Target, UPF0235 protein COU75_01020 from Candidatus Peregrinibacteria: MLTDLKAEFRQKGTVQFYVRVRSGMAQTAVQSIMDDESVKIHVAAIPENGKANAELKRYLADEFGVTKEHIKMLSGASNRVKLIRVVRPHP

Starting design, a 91-residue minibinder: MNQEEALKTLYEIKKIAEEEFKKTGDEQYKMLVNKADYLIEKVEKKEIDEKVERRFSFFFIMIEIAVKRSSNAKIKSLAGLVEILKFALGV

A model of the two together, with the target as the first chain:
């Protein structure tokens, strides 16, 4: 559930968070929000970073009501943790 | 656990992250400061349970991401501080 992140995005025009990715799953969905504010997401794409990354961007774009170019994957650790920034198009 | 050394190292990591947030406005550093404050409190109170250990593990991942994203020598030096912190914690 991304309710708090979406509220911050509406208020500030941008939001930044860490995602813990598990790829190769049956469907793409948020599994949980951790106490450390990281978002656990299952991704329905084979475990190749390019394909999993593309599916993650598609999912987050849909969730935040933006296009994929507004989902910035700023960096990731080798352990499937990604730093994500969502930006609203300039008015 | 060497509590004194763990606290010293956490405060140094916090200081470096605070300075970088002031210079760049990059929210990842404010997130690091907030996590450092949580961990400092737990170390001060000697309340290190499995949950806190997992929060330390995620803290180390956050720093790894920051180090990989930056060419700043001070930020790169966080990798060494993480090793000192791990030693102080007994991990």
């Amino acid at each position: 559930m991304l309710t708090d992140l979406k509220a911050e995005f509406r208020q500030k025009g941008t939001v930044q968070f860490y995602v813990r990715v598990r790829s190769g799953m049956a469907q793409t969905a948020v599994q949980s929000i951790m106490d450390d504010e990281s978002v656990k997401i299952h991704v329905a794409a084979i475990p190749e970073n390019g394909k999993a990354n593309a599916e993650l961007k598609r999912y987050l774009a849909d969730e935040f009501g933006v296009t994929k170019e507004h989902i910035k994957m700023l960096s990731g650790a080798s352990n499937r943790v990604k730093l994500i920034r969502v930006v609203r198009p300039h008015p | 656990m060497n509590q004194e050394e763990a606290l010293k190292t956490l405060y140094e990591i916090k200081k470096i992250a605070e300075e970088e947030f002031k210079k760049t406005g990059d929210e990842q550093y404010k997130m690091l400061v907030n996590k450092a404050d949580y961990l400092i409190e737990k170390v001060e109170k000697k309340e290190i349970d499995e949950k806190v250990e997992r929060r330390f593990s995620f803290f180390f991942i956050m720093i790894e991401i920051a180090v990989k994203r930056s060419s700043n020598a001070k930020i790169k030096s966080l990798a060494g501080l993480v090793e000192i912190l791990k030693f102080a914690l007994g991990v």

The site on the target comprised strand residues, including Tyr18, Arg20, Glu37, Ser38, Leu74, Leu83 and Arg85, and two loop segments, Asp35 to Asp36 and Ser75 to Val81. The binder met it mainly with helices 2 and 3. All structures and binding effects reported here, however plausible, were computed and not measured. Each variant was made from and compared with the reference, the best design up to that point.

## Variant 1: I61Y

Binder Ile61, in helix 3, packed against target Val81. The predicted affinity conferred by I61Y trailed that of the reference. No reliable pose was obtained, but the aromatic ring may have been too bulky to sit beside the target loop.

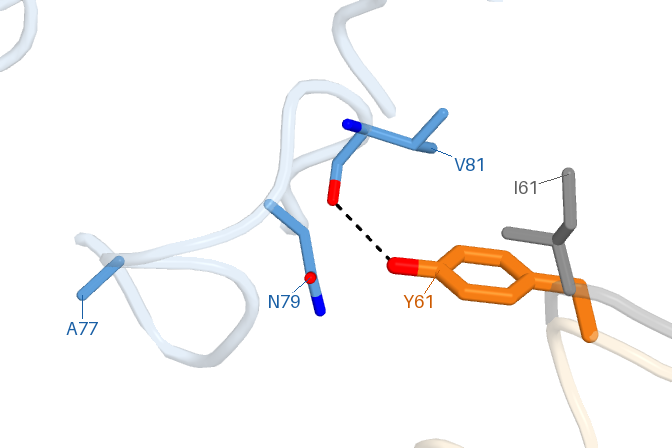
I61Y near target Ala77, Asn79 and Val81, with the old side chain in gray, the new one in orange and target residues in blue. These views use one predicted model apiece and draw its polar contacts as dashes; some don't hold up in repeat predictions, and the text doesn't count them.

## Variant 2: F58Y

Binder Phe58, in helix 3, lay against target Tyr18, Arg20, Asp36, Ser38 and Val81. The modelled interaction of the F58Y variant lost much of its strength against the reference. The complex could not be placed with confidence. Tyrosine adds only a hydroxyl, which suggested that this enclosed spot lacked the room or a hydrogen-bonding partner for it.

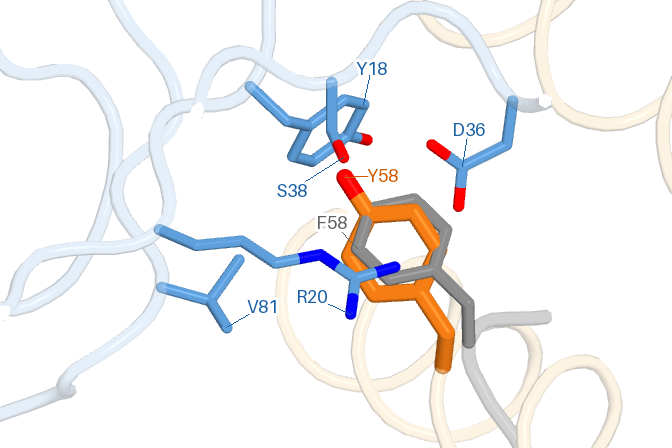
F58Y among target Tyr18, Arg20, Asp36, Ser38 and Val81.

## Variant 3: D26Q/E27S/F58K

In the binder, loop residue Asp26 formed a salt bridge with target Arg85, Glu27 of helix 2 grazed target Gln16, and Phe58 made the contacts just described. D26Q/E27S/F58K yielded a far looser predicted binder. Its pose was uncertain. Losing the salt bridge and putting a positive charge near target Arg20 were both plausible costs, but they could not be separated.

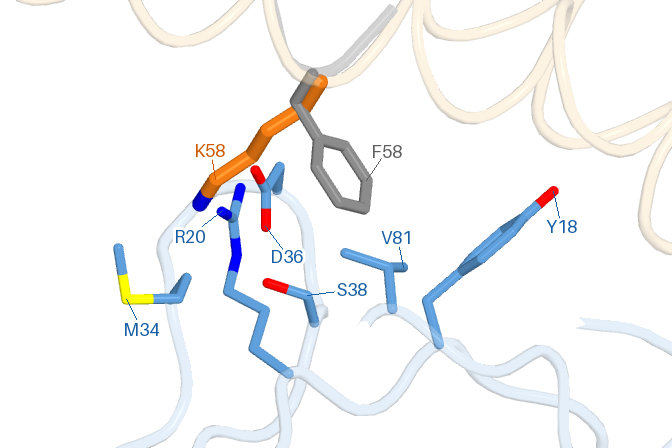
F58K laid onto the earlier design's pose, with target Tyr18, Arg20, Asp36, Ser38 and Val81.

## Variant 4: E64A

Binder Glu64, in helix 3, made only a glancing contact with target Ala77. Carrying E64A, the binder was essentially unchanged in predicted binding, and the reference was retained. Ala64 had no persistent contact with the target, so the glutamate appeared to contribute little in this design.

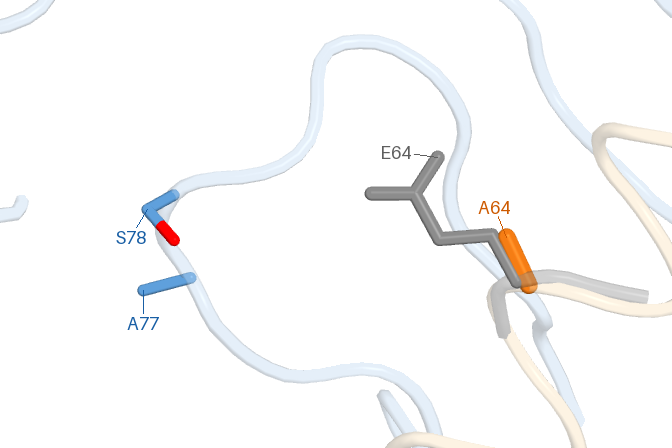
E64A near target Ala77 and Ser78.

## Variant 5: K51Y/M62K

In binder helix 3, Lys51 formed a salt bridge with target Asp35, and Met62 packed against target Tyr18. Swapped into the reference, K51Y/M62K severely impaired computed binding. No dependable pose emerged. The pair removed a charge pairing and put a charge in place of a nonpolar contact, and either could have been responsible.

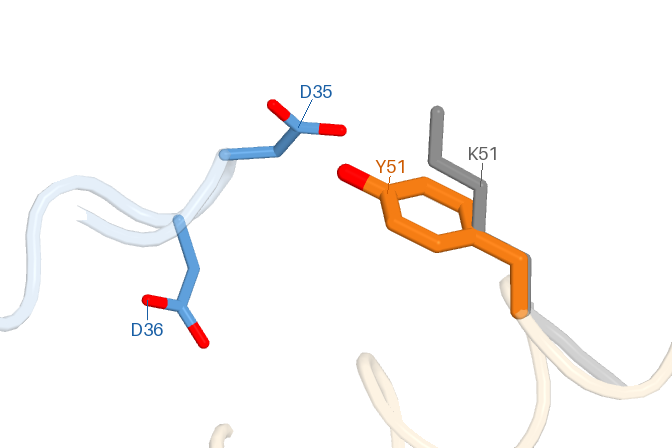
K51Y laid onto the earlier design's pose, beside target Asp35 and Asp36.

## Variant 6: K35R

Binder Lys35, in helix 2, rested on target Asp36 and donated a hydrogen bond to its backbone. K35R was a winner for predicted binding and became the reference. Arg35 kept the hydrogen bond and added a salt bridge with target Glu37. Its broad guanidinium group, with several hydrogen-bond donors, was probably better suited to engaging both partners at once.

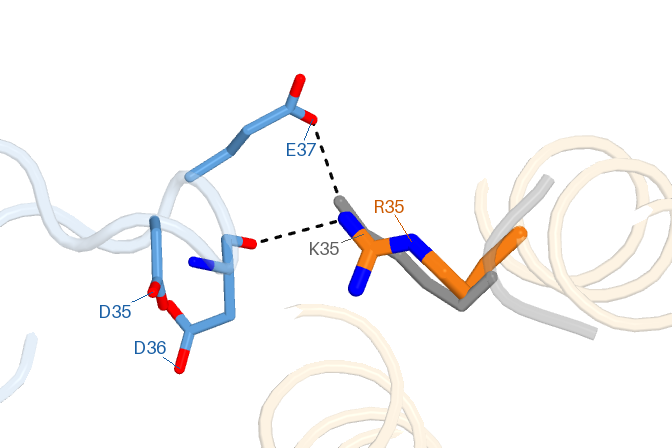
K35R beside target Asp35, Asp36 and Glu37.

## Variant 7: E53K

Binder Glu53, in helix 3, had no lasting contact with the target. The predicted affinity conferred by E53K roughly equalled that of the reference, and the substitution was not kept. Lys53 also stayed clear of the target, which likely explained why a charge reversal mattered so little.

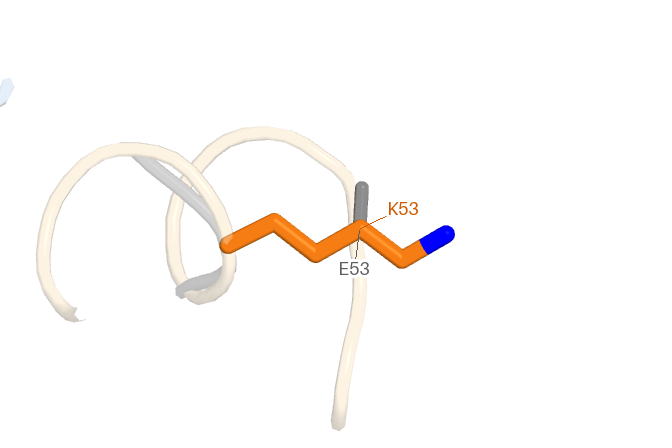
E53K, with no target residue close enough to be drawn.

## Variant 8: E27L/R54K/F58Y

Binder Glu27 brushed target Gln16, Arg54 of helix 3 formed a salt bridge with target Asp35, and Phe58 still lay among target Tyr18, Val81 and their neighbours. The E27L/R54K/F58Y variant was modelled to interact far more weakly than the reference. It had no trustworthy pose. F58Y had caused a large loss alone and could account for this one, leaving the other two substitutions unresolved.

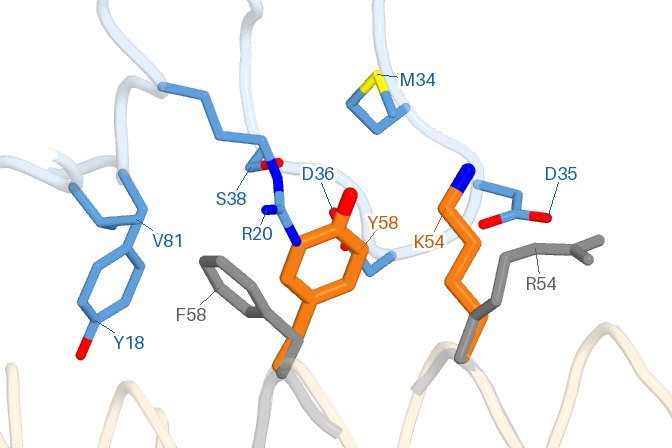
F58Y and R54K laid onto the earlier design's pose, with target Tyr18, Arg20, Asp35, Asp36, Ser38 and Val81.

## Variant 9: F58M

The ring of binder Phe58 touched target Tyr18, Arg20, Asp36, Ser38 and Val81. F58M yielded a tighter predicted binder and was carried forward. Met58 contacted only Tyr18, Asp36 and Ser38 of that set, while binder Ile65 gained packing on target Ser75. A slimmer, flexible nonpolar side chain may have let helix 3 settle more comfortably, even though it touched fewer residues itself.

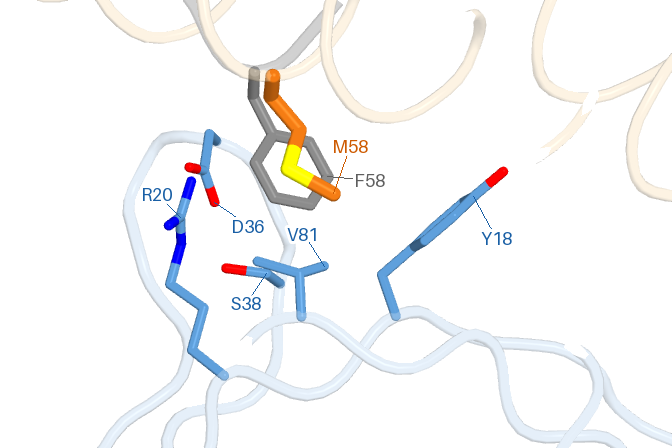
F58M among target Tyr18, Arg20, Asp36, Ser38 and Val81.

## Variant 10: I61A

Binder Ile61 still rested on target Val81. Carrying I61A, the binder was impaired in computed binding relative to the reference. Ala61 retained that contact, binder Met58 also reached Val81, and binder Glu64 gained hydrogen bonds to the backbone of target Ala77 and Ser78. However, binder Met31 left target Gln16, and binder Arg69 lost a hydrogen bond to the backbone of target Leu74. Alanine may have given up nonpolar surface without supplying an interaction in its place.

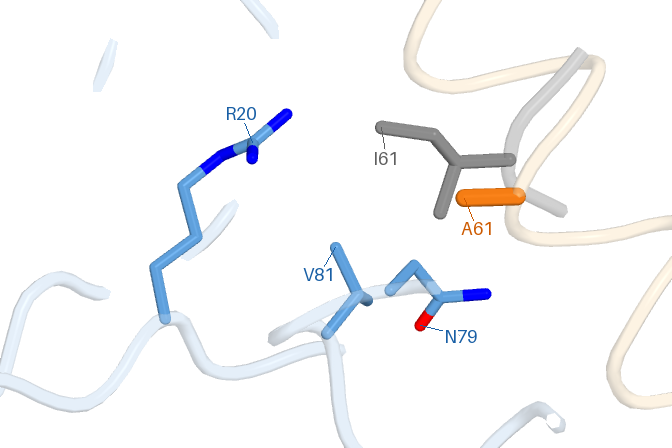
I61A near target Arg20, Asn79 and Val81.

## Variant 11: T24I/R69Q

Binder Thr24, in helix 1, made no stable contact with the target. Binder Arg69, in helix 3, packed on target Leu74 and hydrogen-bonded to its backbone, but lay close to the like-charged target Arg85. Introduced together, T24I/R69Q boosted predicted binding, and the variant became the reference.

Ile24 remained off the interface, and Gln69 kept the packing on Leu74 without the hydrogen bond. Binder Glu64 engaged target Gly76 and Ala77, while contacts of binder Met31 with target Gln16 and binder Ile65 with target Leu83 lapsed. Relief of repulsion from Arg85 was a reasonable explanation, although neither substitution was tested alone.

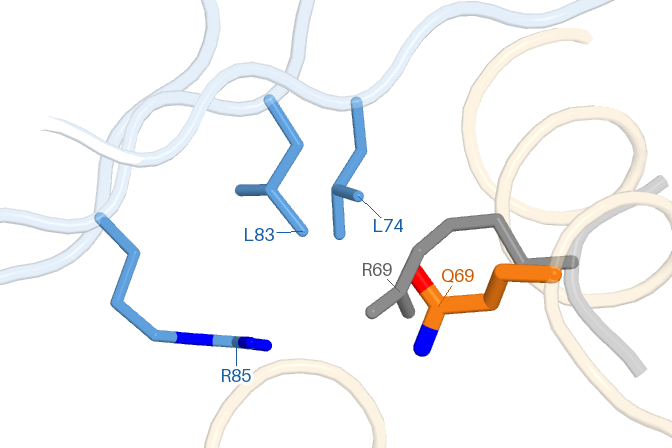
R69Q near target Leu74, Leu83 and Arg85.

## Variant 12: K23V/M58L/I61D

Binder Lys23, in helix 1, had no regular contact with the target. Binder Met58 touched target Tyr18, Asp36 and Ser38, and binder Ile61 touched target Val81. In the predictions, K23V/M58L/I61D came out ahead for binding and was adopted as the reference.

Val23 stayed away from the target, and Leu58 packed on Asp36 and Val81. Asp61 kept the Val81 contact and formed a salt bridge with target Arg80. Binder Glu64 exchanged its hydrogen bond to the target Ala77 backbone for bonds to the backbone and side chain of Ser78, and binder Lys68 lost one to the target Gly76 backbone. A compact acid could pair with Arg80 as tyrosine and alanine could not, but its share of the gain was not isolated.

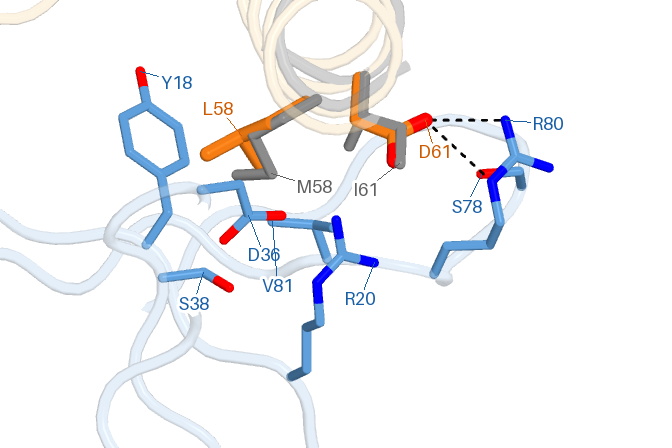
M58L and I61D with target Tyr18, Arg20, Asp36, Ser38, Arg80 and Val81.

## Variant 13: R35K/Q69L

Binder Arg35 bonded to the backbone of target Asp36 and paired with target Glu37, while binder Gln69 packed on target Leu74. The computed affinity conferred by R35K/Q69L fell short of the reference. Lys35 and Leu69 reproduced those contacts, so a salt bridge with Glu37 did not strictly require arginine. Binder Ile65 lost its contact with Leu74, and binder Lys68 gained a hydrogen bond to the target Ser75 backbone. These changes did not clearly explain the loss, though it agreed with the earlier preference for Arg35.

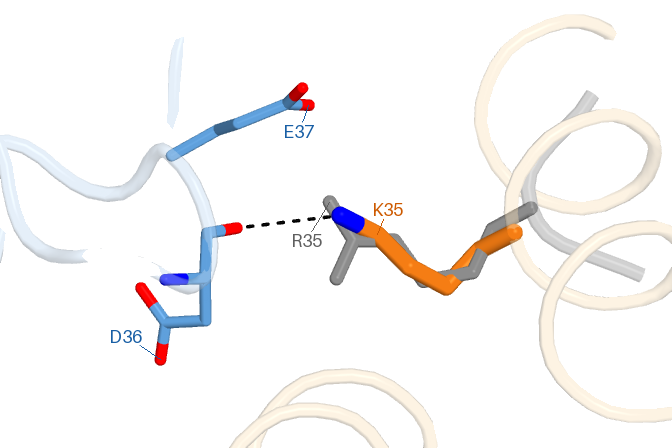
R35K beside target Asp36 and Glu37.

## Variant 14: M62V

Binder Met62 lay against the ring of target Tyr18. The predicted interaction of the M62V variant was much weaker than that of the reference. Val62 still touched Tyr18, and binder Lys51 gained packing on target Asp35, but binder Arg35 and Arg55 both lost their salt bridges with target Glu37. The short, beta-branched valine, which also suits helices less well, may have altered how the binder sat on the site.

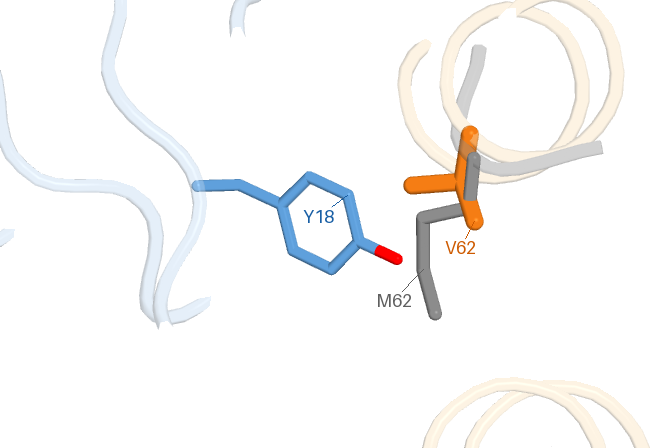
M62V against target Tyr18.

## Variant 15: D26L/I65T

Binder Asp26 paired with target Arg85, and binder Ile65, in helix 3, packed against target Tyr18, Leu74, Ser75, Val81, Lys82 and Leu83. Applied to this binder, D26L/I65T was predicted to loosen binding greatly. The model did not settle on a convincing pose. The loss could have come from the missing salt bridge, from a smaller and more polar residue in a largely hydrophobic patch, or from both.

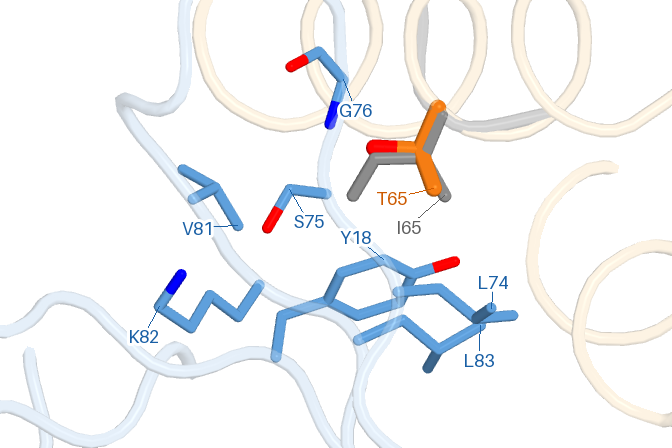
I65T laid onto the earlier design's pose, with target Tyr18, Leu74, Ser75, Val81, Lys82 and Leu83.

## Variant 16: E27F/L58I/E64A

Binder Glu27 skimmed target Gln16, and binder Leu58 packed on target Asp36 and Val81. Binder Glu64 by now lay along target Gly76 to Ser78, hydrogen-bonding to Ser78. With E27F/L58I/E64A, the binder was heavily impaired in modelled binding.

The pose shifted: Phe27 reached target Asp4, Leu5 and Glu8, Ile58 met target Arg20, Arg80 and Val81, and Ala64 made no lasting contact. Binder Asp26 and Gln28 gained hydrogen bonds with target Gln16, but binder Arg35 and Arg54 lost their bonds to target Asp35, Asp36 and Glu37. The new contacts apparently did not compensate. No single substitution could be blamed, and the earlier neutrality of E64A might not have held once Glu64 had acquired partners.

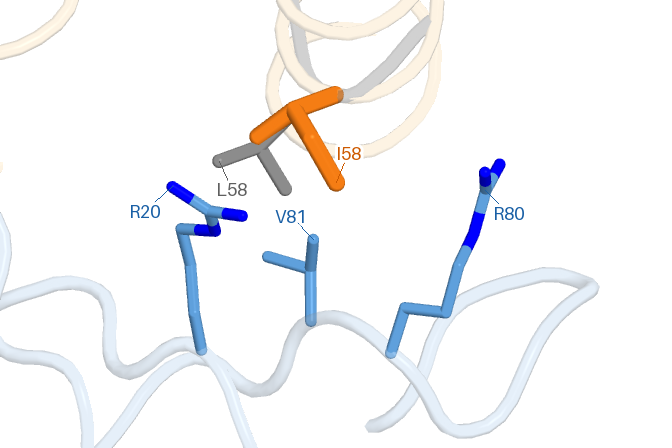
L58I with target Arg20, Arg80 and Val81, the old binder laid onto the new pose.

## Variant 17: R35K/Q69R

In the reference, binder Arg35 engaged target Asp36 and Glu37, and binder Gln69 touched target Leu74. Swapped in together, R35K/Q69R sharply reduced predicted binding. Both new residues preserved those contacts, but binder Arg55 lost its salt bridge with Glu37 and binder Ile65 left Leu74. Binder Lys51 and Lys68 gained contacts with target Asp35 and Ser75, respectively. This variant differed from variant 13 only at position 69 and suffered the larger loss, consistent with a positive charge being unfavorable near target Arg85.

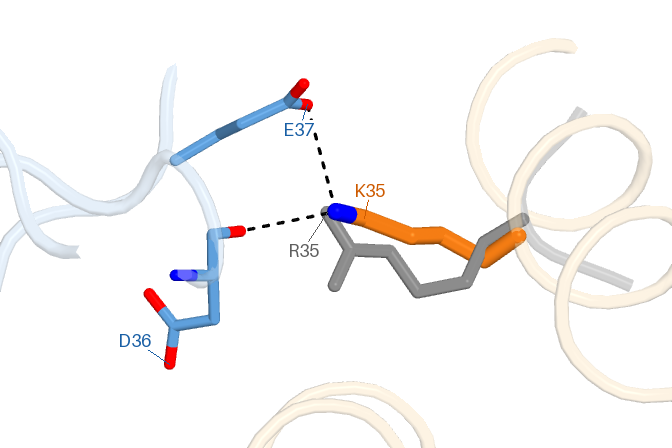
R35K next to target Asp36 and Glu37.

## The resulting design

The best design overall was variant 12: MNQEEALKTLYEIKKIAEEEFKVIGDEQYKMLVNRADYLIEKVEKKEIDEKVERRFSLFFDMIEIAVKQSSNAKIKSLAGLVEILKFALGV

It carried K23V/T24I/K35R/F58L/I61D/R69Q relative to the starting design. Its predicted binding was far better than at the start, and its interface was modelled with confidence.

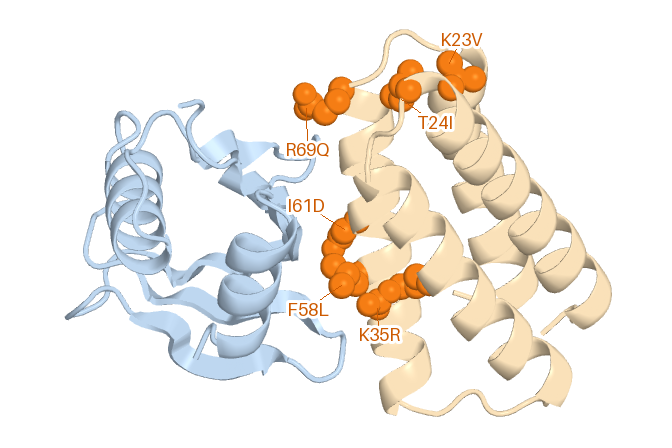
The whole final complex, with the target in pale blue, the binder in pale orange and the side chains that differ from the start as orange spheres.

## What the predictions favored

The predictions favored a nonpolar centre on binder helix 3, covering target Tyr18, Leu74, Val81 and Leu83. Binder position 58 did best with methionine or, alongside other substitutions, leucine. Tyrosine was strongly disfavored there, and lysine and isoleucine appeared only in variants that fared badly. Position 62 preferred the long methionine to valine against target Tyr18. The broad packing of Ile65 also appeared worth preserving, although it was never changed alone.

Around this centre, the predictions favored complementary charges. Binder Arg35, Arg54 and Arg55 faced the acidic target segment from Asp35 to Glu37, with arginine preferred to lysine at position 35. Binder Asp26 paired with target Arg85 and binder Asp61 with target Arg80, while binder Glu64 hydrogen-bonded to target Ser78. Neutral glutamine suited position 69, near target Arg85. Support for these acidic residues and for Gln69 came from modelled contacts and combined substitutions, and so was less direct.

The choices to avoid, by these predictions, were tyrosine at binder position 58, tyrosine or alanine at 61, valine at 62 and, probably, a positive charge at 69.